# An antibody against the strands and loops of an Acinetobacter DUF4926 protein

A glutamate on one of the target's strands was hydrogen-bonded by both side chains and backbone of the starting antibody's CDR-H1 loop. The surrounding site included a nonpolar patch, a charged loop and a tyrosine. The target was a DUF4926 domain-containing protein from the Acinetobacter calcoaceticus/baumannii complex.

Target sequence: MFNIVDVIKLKRDIPEEKLKAGDLGTIVEILQEEPVAVYEVEFCNDKGEAITTLSIEEKDMQLFYTA

Starting Fv: VH: EVQLQQSGPELEKPGASVKISCKASGYSTTSNGMNWVKQSNGKSLEWIGNIYTVNLKISYNQKFKGRATLTVDKSSSTAYMQLKSLTSEDSAVYYCARLFLPRLSLDYWGQGTTLTVSS VL: DIQMTQSPASLSASVGETVTITCRASKNIDEVLAWYQQKQGKSPQLLVYNSDSLYEGVPSRFSGSGSGTQFSLKINSLQPEDFGSYYCQHYSGGTVTFGGGTKLEIK

Structure prediction before any mutation:
Amino acid sequence: MFNIVDVIKLKRDIPEEKLKAGDLGTIVEILQEEPVAVYEVEFCNDKGEAITTLSIEEKDMQLFYTA
Amino acid sequence: EVQLQQSGPELEKPGASVKISCKASGYSTTSNGMNWVKQSNGKSLEWIGNIYTVNLKISYNQKFKGRATLTVDKSSSTAYMQLKSLTSEDSAVYYCARLFLPRLSLDYWGQGTTLTVSS
Amino acid sequence: DIQMTQSPASLSASVGETVTITCRASKNIDEVLAWYQQKQGKSPQLLVYNSDSLYEGVPSRFSGSGSGTQFSLKINSLQPEDFGSYYCQHYSGGTVTFGGGTKLEIK
């Protein structure tokens, strides 16, 4: 279970958004806790500009850092 | 493009309060915290506190807890640091700096605000 | 809490030399360490994040390394604009901790 402002690492590619496994995102909202945890995650480019914000299931992310 | 513009120099008496502003522009991400840093005599950097953009949660350095207050006005994209019960030891340059969470680092800094506290 | 011990406190070097500045953490901090440069009269600027990732626009003569408790910033072929102060920084649990700084002066 992740928290708002946790930094996560994607566990799979999302080619339609030009995101790859290993890309970092920040949890900005908890959308659902049960039956499967789903989070709103903000992804940024190397300049720190927002690329996209996506709904990501817990199984597709790994904790990188607890803020 | 990204700018953190701080308010101008302050001259205060011991026992007074001061409020320094930091206006942010050039970014719209929420994966941030605004941090305040004190620098005495052009040497050591001392962290005061962090306020997160997403949830406005605040962390303070224990040394400043109770004297420093961090706030954000989202409508003007301006962060504030208030410091009360000033002494001459508070004379320093104060910076705001953006914590960018994916990098766990302070990637943009304000220009600094000089505070002089003298009798 | 985590303490960051930075050495040396000051360093004199000539243009063209290579220097190394070190930072030691009191506990394992993995790779969560950044380096900053502060020129006289200016704000600090980010050089390196995550121990060894160069911030955009920073010259490749700068490099960071280390993990765990020992970290280094190396500056190859010093240029006149590299003289100033350098700070390491760790972030943990909403808390920012700085090293004591290294003043790099022209010899």

Residues are numbered sequentially along each chain, without an antibody numbering scheme. Every structure and effect on binding was computed, not measured. Each mutant was built on and compared with the template, the best design up to that point.

## Around target E42 and C44

Heavy-chain T30K, in CDR-H1, raised predicted affinity. Threonine had hydrogen-bonded to target E42 through both side chain and backbone. Lysine kept the backbone bond and lay against target V28, so its long aliphatic stem probably made up for the lost bond. This mutant became the template.

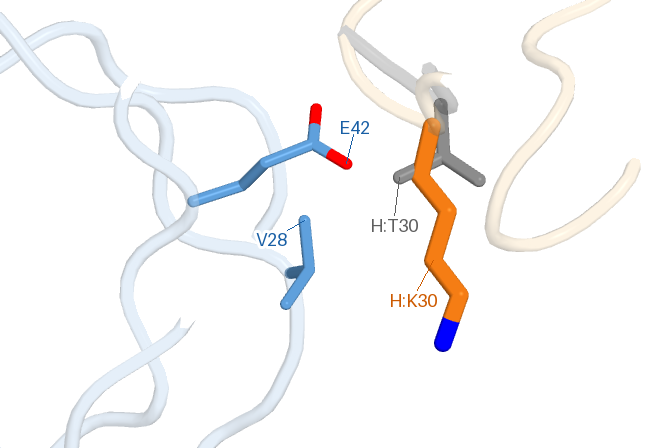
Heavy-chain T30K beside target V28 and E42, with the old side chain gray, the new one orange and target residues blue. Each close-up shows one of several predicted models, with close polar atoms joined by dashes; some don't hold up in repeat predictions, and the text doesn't count them.

With heavy-chain Y52R+F100D, predicted affinity fell, and the template stayed. The aromatic rings had rested on target V5 and on C44 and G48, respectively. Arginine found no lasting partner, and aspartate only grazed G48. Both replacements put charge where nonpolar contact had been, so either could have been responsible.

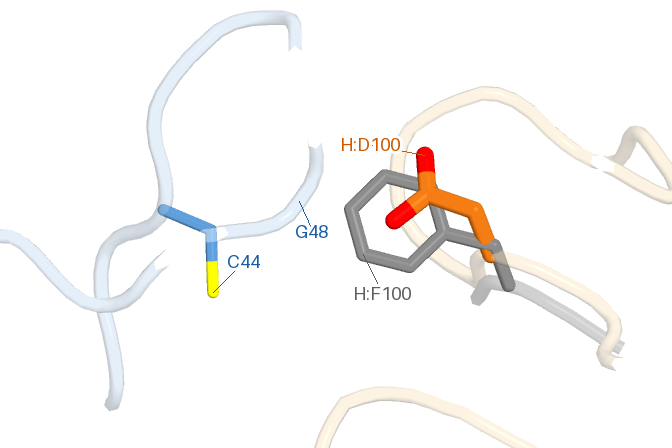
Heavy-chain F100D with target C44 and G48.

Heavy-chain S31V was predicted to bind far more weakly and was dropped. Serine had hydrogen-bonded to target T26 and E42. Valine touched both, along with V28, but bonded to neither, and heavy-chain T29 lost contact with target C44 and E49. Nonpolar contact was apparently a poor substitute for a hydroxyl here.

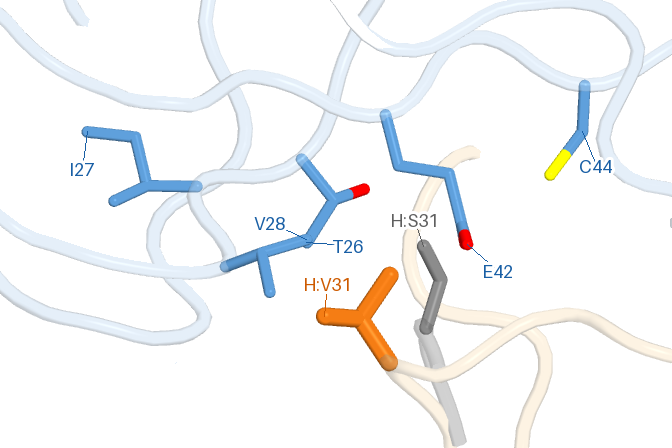
Heavy-chain S31V among target T26, V28 and E42.

Heavy-chain T29S+L56D was expected to help, and both replacements were kept. Threonine had leaned on target E42, C44, E49 and A50. The smaller serine retained A50 and hydrogen-bonded to the backbone of target G48. Position 56 had no steady contact before or after, while heavy-chain R103 gained a salt bridge to target D46. The new polar bonds may explain the gain, but neither replacement was tested alone.

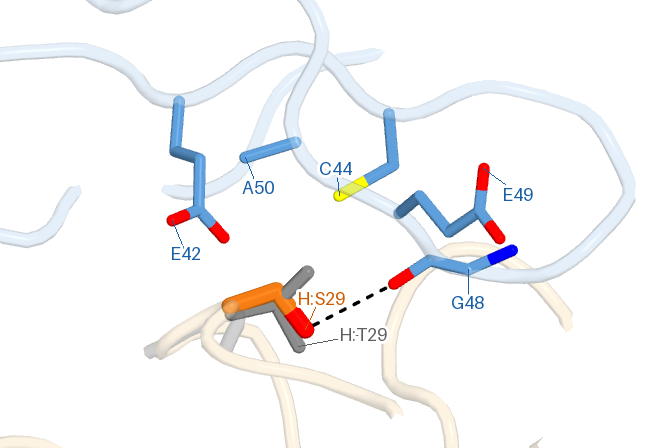
Heavy-chain T29S near target E42, C44, G48, E49 and A50.

Predicted affinity was much lower for heavy-chain S31D+F100Y, which was set aside. Aspartate lost serine's side-chain hydrogen bonds and placed a negative charge beside target E42. Tyrosine preserved the ring's contacts with target C44 and G48 and added a bond to the N45 backbone. Position 31 was therefore the likelier cause, though the pair could not establish that.

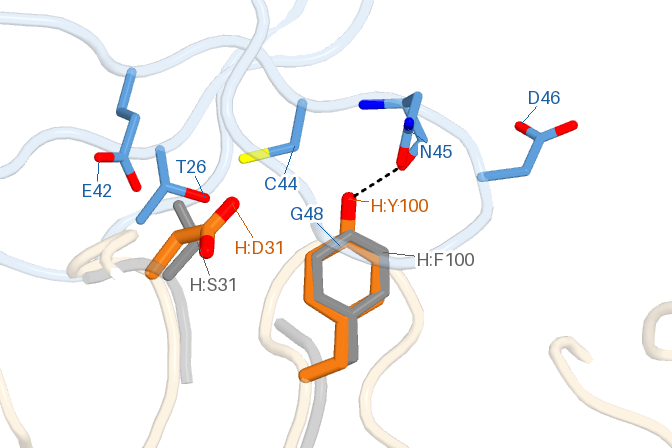
Heavy-chain S31D+F100Y with target T26, E42, C44, N45 and G48.

## CDR-H3, CDR-L3 and their neighbours

Heavy-chain L101K lowered predicted affinity, so leucine remained. It had sat against target V5, whereas lysine bonded to the backbones of target V5 and T66 and touched V7. CDR-H1 gained polar contacts with target E40 and E42 but lost its bonds to G48 and T26. That rearrangement, or the cost of putting charge on a nonpolar patch, may have outweighed the new bonds.

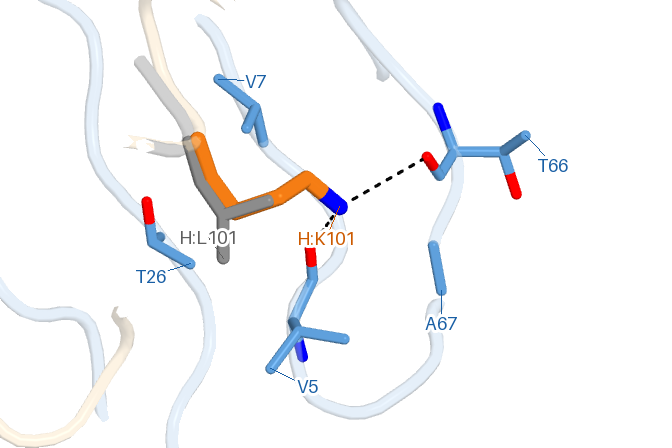
Heavy-chain L101K beside target V5, V7 and T66.

Light-chain Y91F+S92D left predicted affinity about level and was not adopted. Phenylalanine reproduced tyrosine's packing and backbone bond with target Y65. Aspartate hydrogen-bonded to Y65, which serine had only brushed. Such bonds compete with water, which may be why they added no clear benefit.

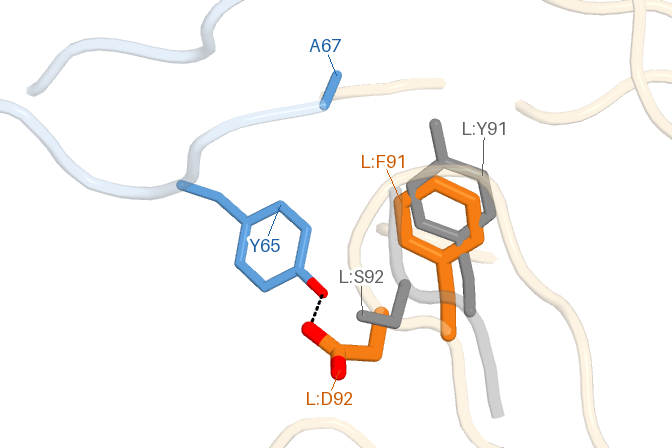
Light-chain Y91F+S92D with target Y65 and A67.

Heavy-chain F100S was expected to hurt and was discarded. The ring's contacts with target C44 and G48 vanished, and serine made no steady ones of its own. Heavy-chain K30 and R103 also lost packing on target V28 and D46, respectively. This single replacement suggested that position 100 needed enough bulk to reach the target.

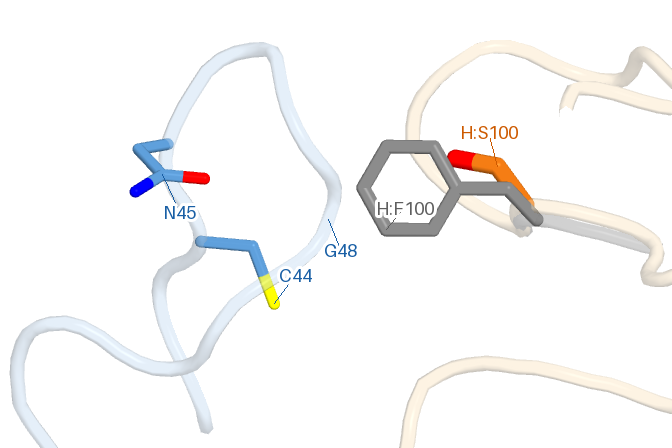
Heavy-chain F100S near target C44, N45 and G48.

For heavy-chain S31R + light-chain G94S, predicted affinity fell sharply, and neither replacement was kept. The original serine had bonded to target T26 and E42, while the glycine had skimmed target A67. The mutant could not be placed reliably, so its contacts offered no explanation, although trouble with arginine would fit the earlier results at position 31.

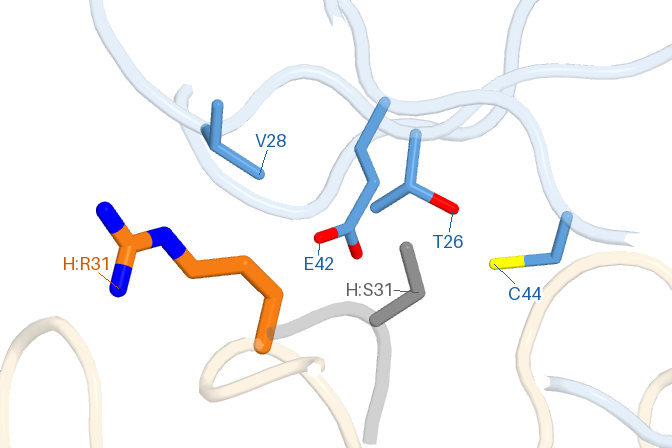
Heavy-chain S31R with target T26, V28, E42 and C44.

Light-chain G93N made little difference to predicted affinity, and glycine stayed. Both residues only grazed target T66 and A67, so the added side chain seemed to have little to engage.

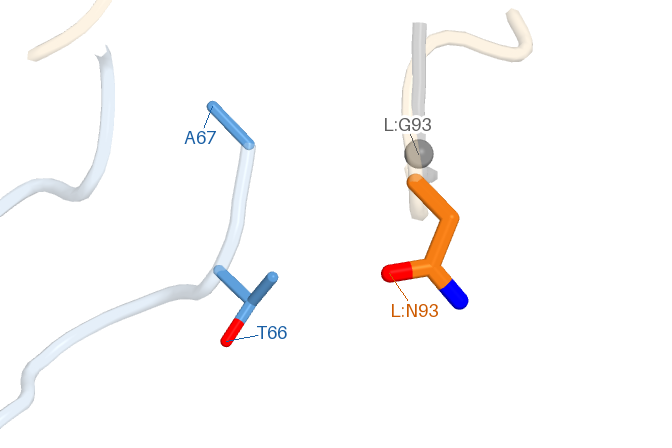
Light-chain G93N beside target T66 and A67.

## The nonpolar patch on the target's strands

Heavy-chain P102L + light-chain Y91F was predicted to bind more tightly and became the template. Proline had scarcely reached target V7, L24 and T26, whereas leucine settled against V7, L24, G25 and C44. Phenylalanine lost tyrosine's steady contacts with target Y65. Better coverage of the nonpolar patch was a plausible explanation, but P102L was never tested alone.

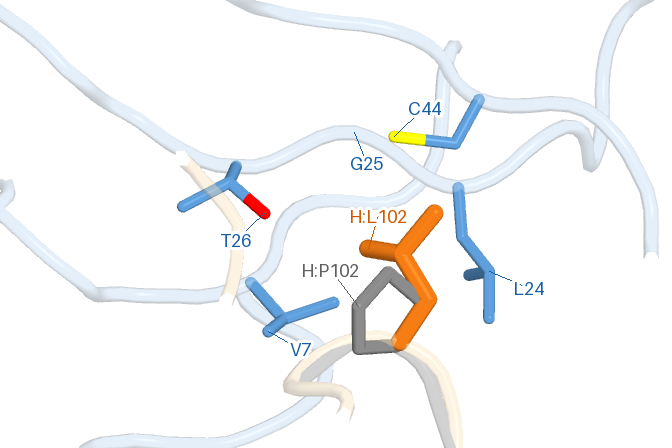
Heavy-chain P102L among target V7, L24, G25, T26 and C44.

Heavy-chain V54W+R98D gave much lower predicted affinity and was rejected. Tryptophan kept valine's contacts with target I4 and V28 and added V5. Aspartate lost arginine's hydrogen bond to the target K47 backbone, and the salt bridge from heavy-chain R103 to target D46 also disappeared. This pair could not separate the effect of added bulk from that of reversed charge.

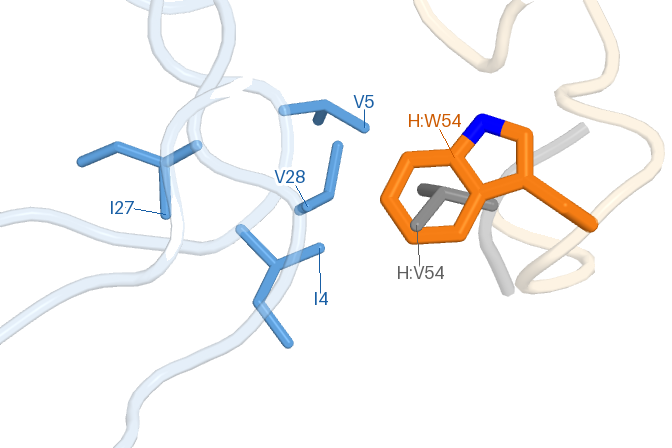
Heavy-chain V54W with target I4, V5, I27 and V28.

Predicted affinity was essentially unchanged by heavy-chain G33S, which was not carried forward. Neither glycine nor serine made lasting contact with the target.

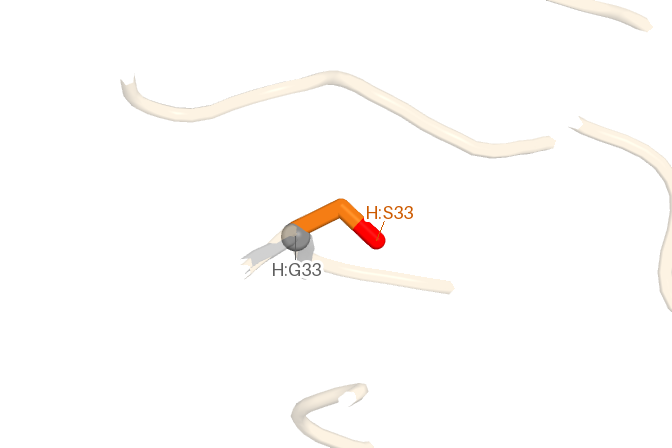
Heavy-chain G33S, with no target residue near enough to draw.

## The target's D46 loop and the adjoining strands

With heavy-chain R103H, predicted affinity rose, and histidine entered the template. Arginine had lain against target D46, forming a salt bridge and bonding to its backbone. Histidine also lay against D46 and hydrogen-bonded to its side chain. A compact, less flexible partner may have suited this spot, though the contacts alone did not explain why it surpassed a salt bridge.

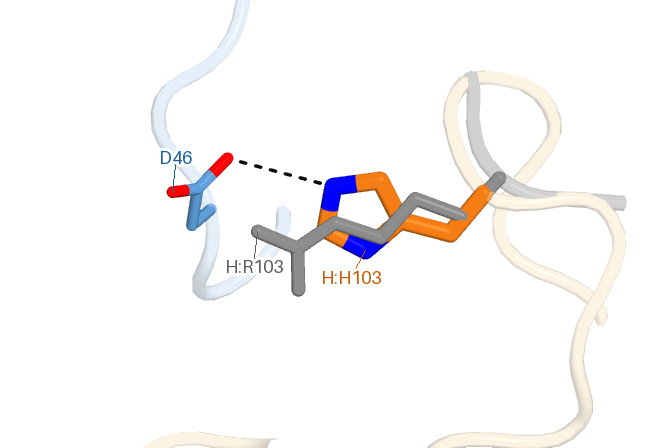
Heavy-chain R103H beside target D46.

Heavy-chain K57L+L102I was predicted to bind about as tightly as the template, which was retained. Position 57 lost only a glancing contact with target A67. Isoleucine gave up target C44 but still covered V7, L24 and G25, suggesting that the patch accepted either branched aliphatic side chain.

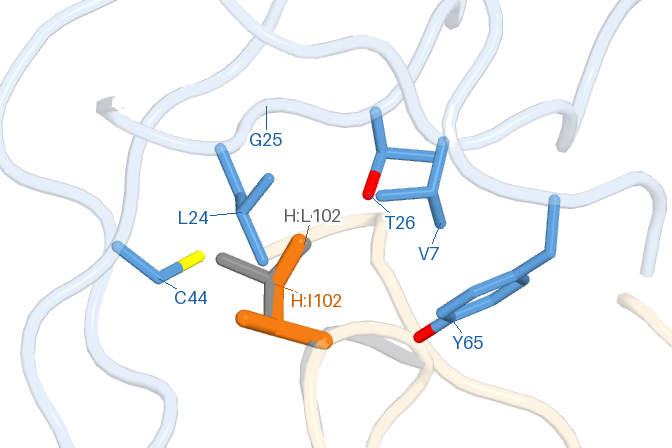
Heavy-chain L102I with target V7, L24, G25 and C44.

Heavy-chain Y52M+H103N lowered predicted affinity and was not kept. Methionine touched target V5 as tyrosine had, but asparagine lost histidine's hold on target D46. CDR-H1 also lost contacts with target V28, G48 and A50 while gaining a bond to E42. Asparagine may have been too short, although a cost from methionine could not be excluded.

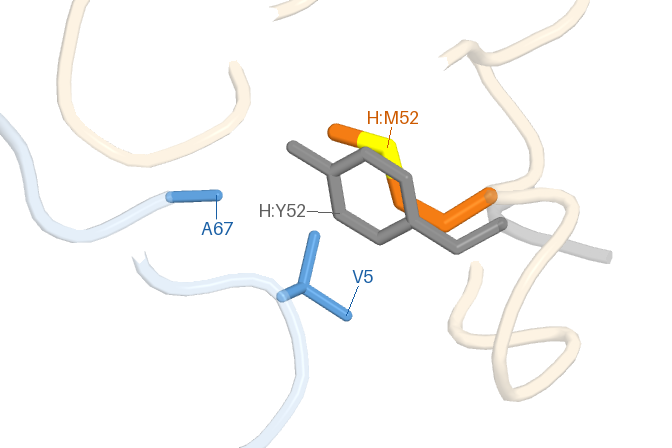
Heavy-chain Y52M near target V5 and A67.

Heavy-chain R98D alone was expected to hurt greatly, and arginine stayed. Its bond to the target K47 backbone was lost again, and heavy-chain L102 slipped from target C44. A new bond from heavy-chain Y108 to that backbone evidently did not compensate. Aspartate lacks arginine's reach and donor groups, and its charge may have been unwelcome near the target's acidic residues. R98D could thus have accounted for the earlier paired loss, leaving the effect of V54W unresolved.

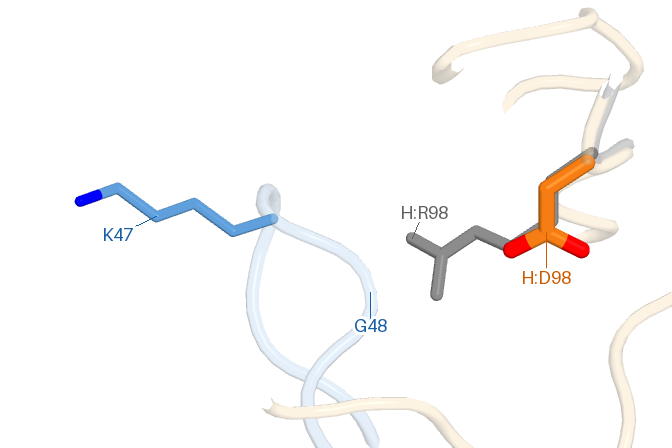
Heavy-chain R98D with target K47 and G48.

## The whole interface

The best design carried heavy-chain T29S+T30K+L56D+P102L+R103H and light-chain Y91F. Its predicted affinity was far higher than that of the starting antibody, and its interface was modelled with confidence.

Final Fv: VH: EVQLQQSGPELEKPGASVKISCKASGYSSKSNGMNWVKQSNGKSLEWIGNIYTVNDKISYNQKFKGRATLTVDKSSSTAYMQLKSLTSEDSAVYYCARLFLLHLSLDYWGQGTTLTVSS VL: DIQMTQSPASLSASVGETVTITCRASKNIDEVLAWYQQKQGKSPQLLVYNSDSLYEGVPSRFSGSGSGTQFSLKINSLQPEDFGSYYCQHFSGGTVTFGGGTKLEIK

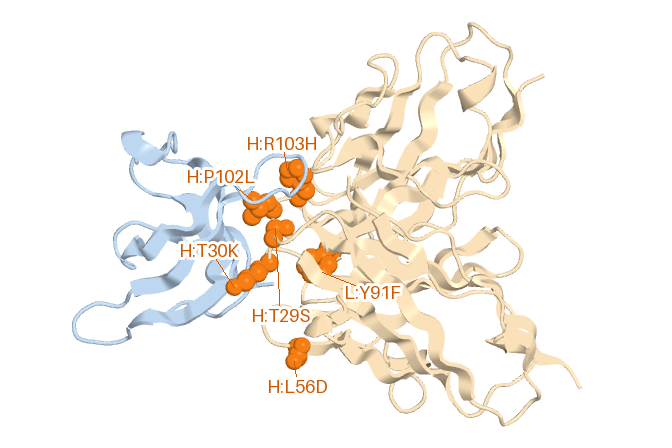
The final complex, with the target pale blue, the antibody pale orange and side chains that differ from the start as orange spheres.

The predictions favored a small hydroxyl side chain at heavy-chain 31, bonding to target T26 and E42, and arginine at heavy-chain 98, reaching the target K47 backbone. They also favored heavy-chain K30 against target V28, an aromatic ring at heavy-chain 100 over target C44 and G48, and heavy-chain H103 beside target D46. The nonpolar patch suited leucine at heavy-chain 101 and leucine or isoleucine at 102, although the evidence for 102, like that for heavy-chain S29, came from paired replacements.

Heavy-chain Y52 and V54 covered target I4, V5 and V28, while heavy-chain L104 and light-chain V32 met target Y65, where extra hydrogen bonds brought no clear predicted gain. On the heavy chain, the predictions argued against nonpolar or charged side chains at 31, an acid at 98, small polar residues at 100 and lysine at 101.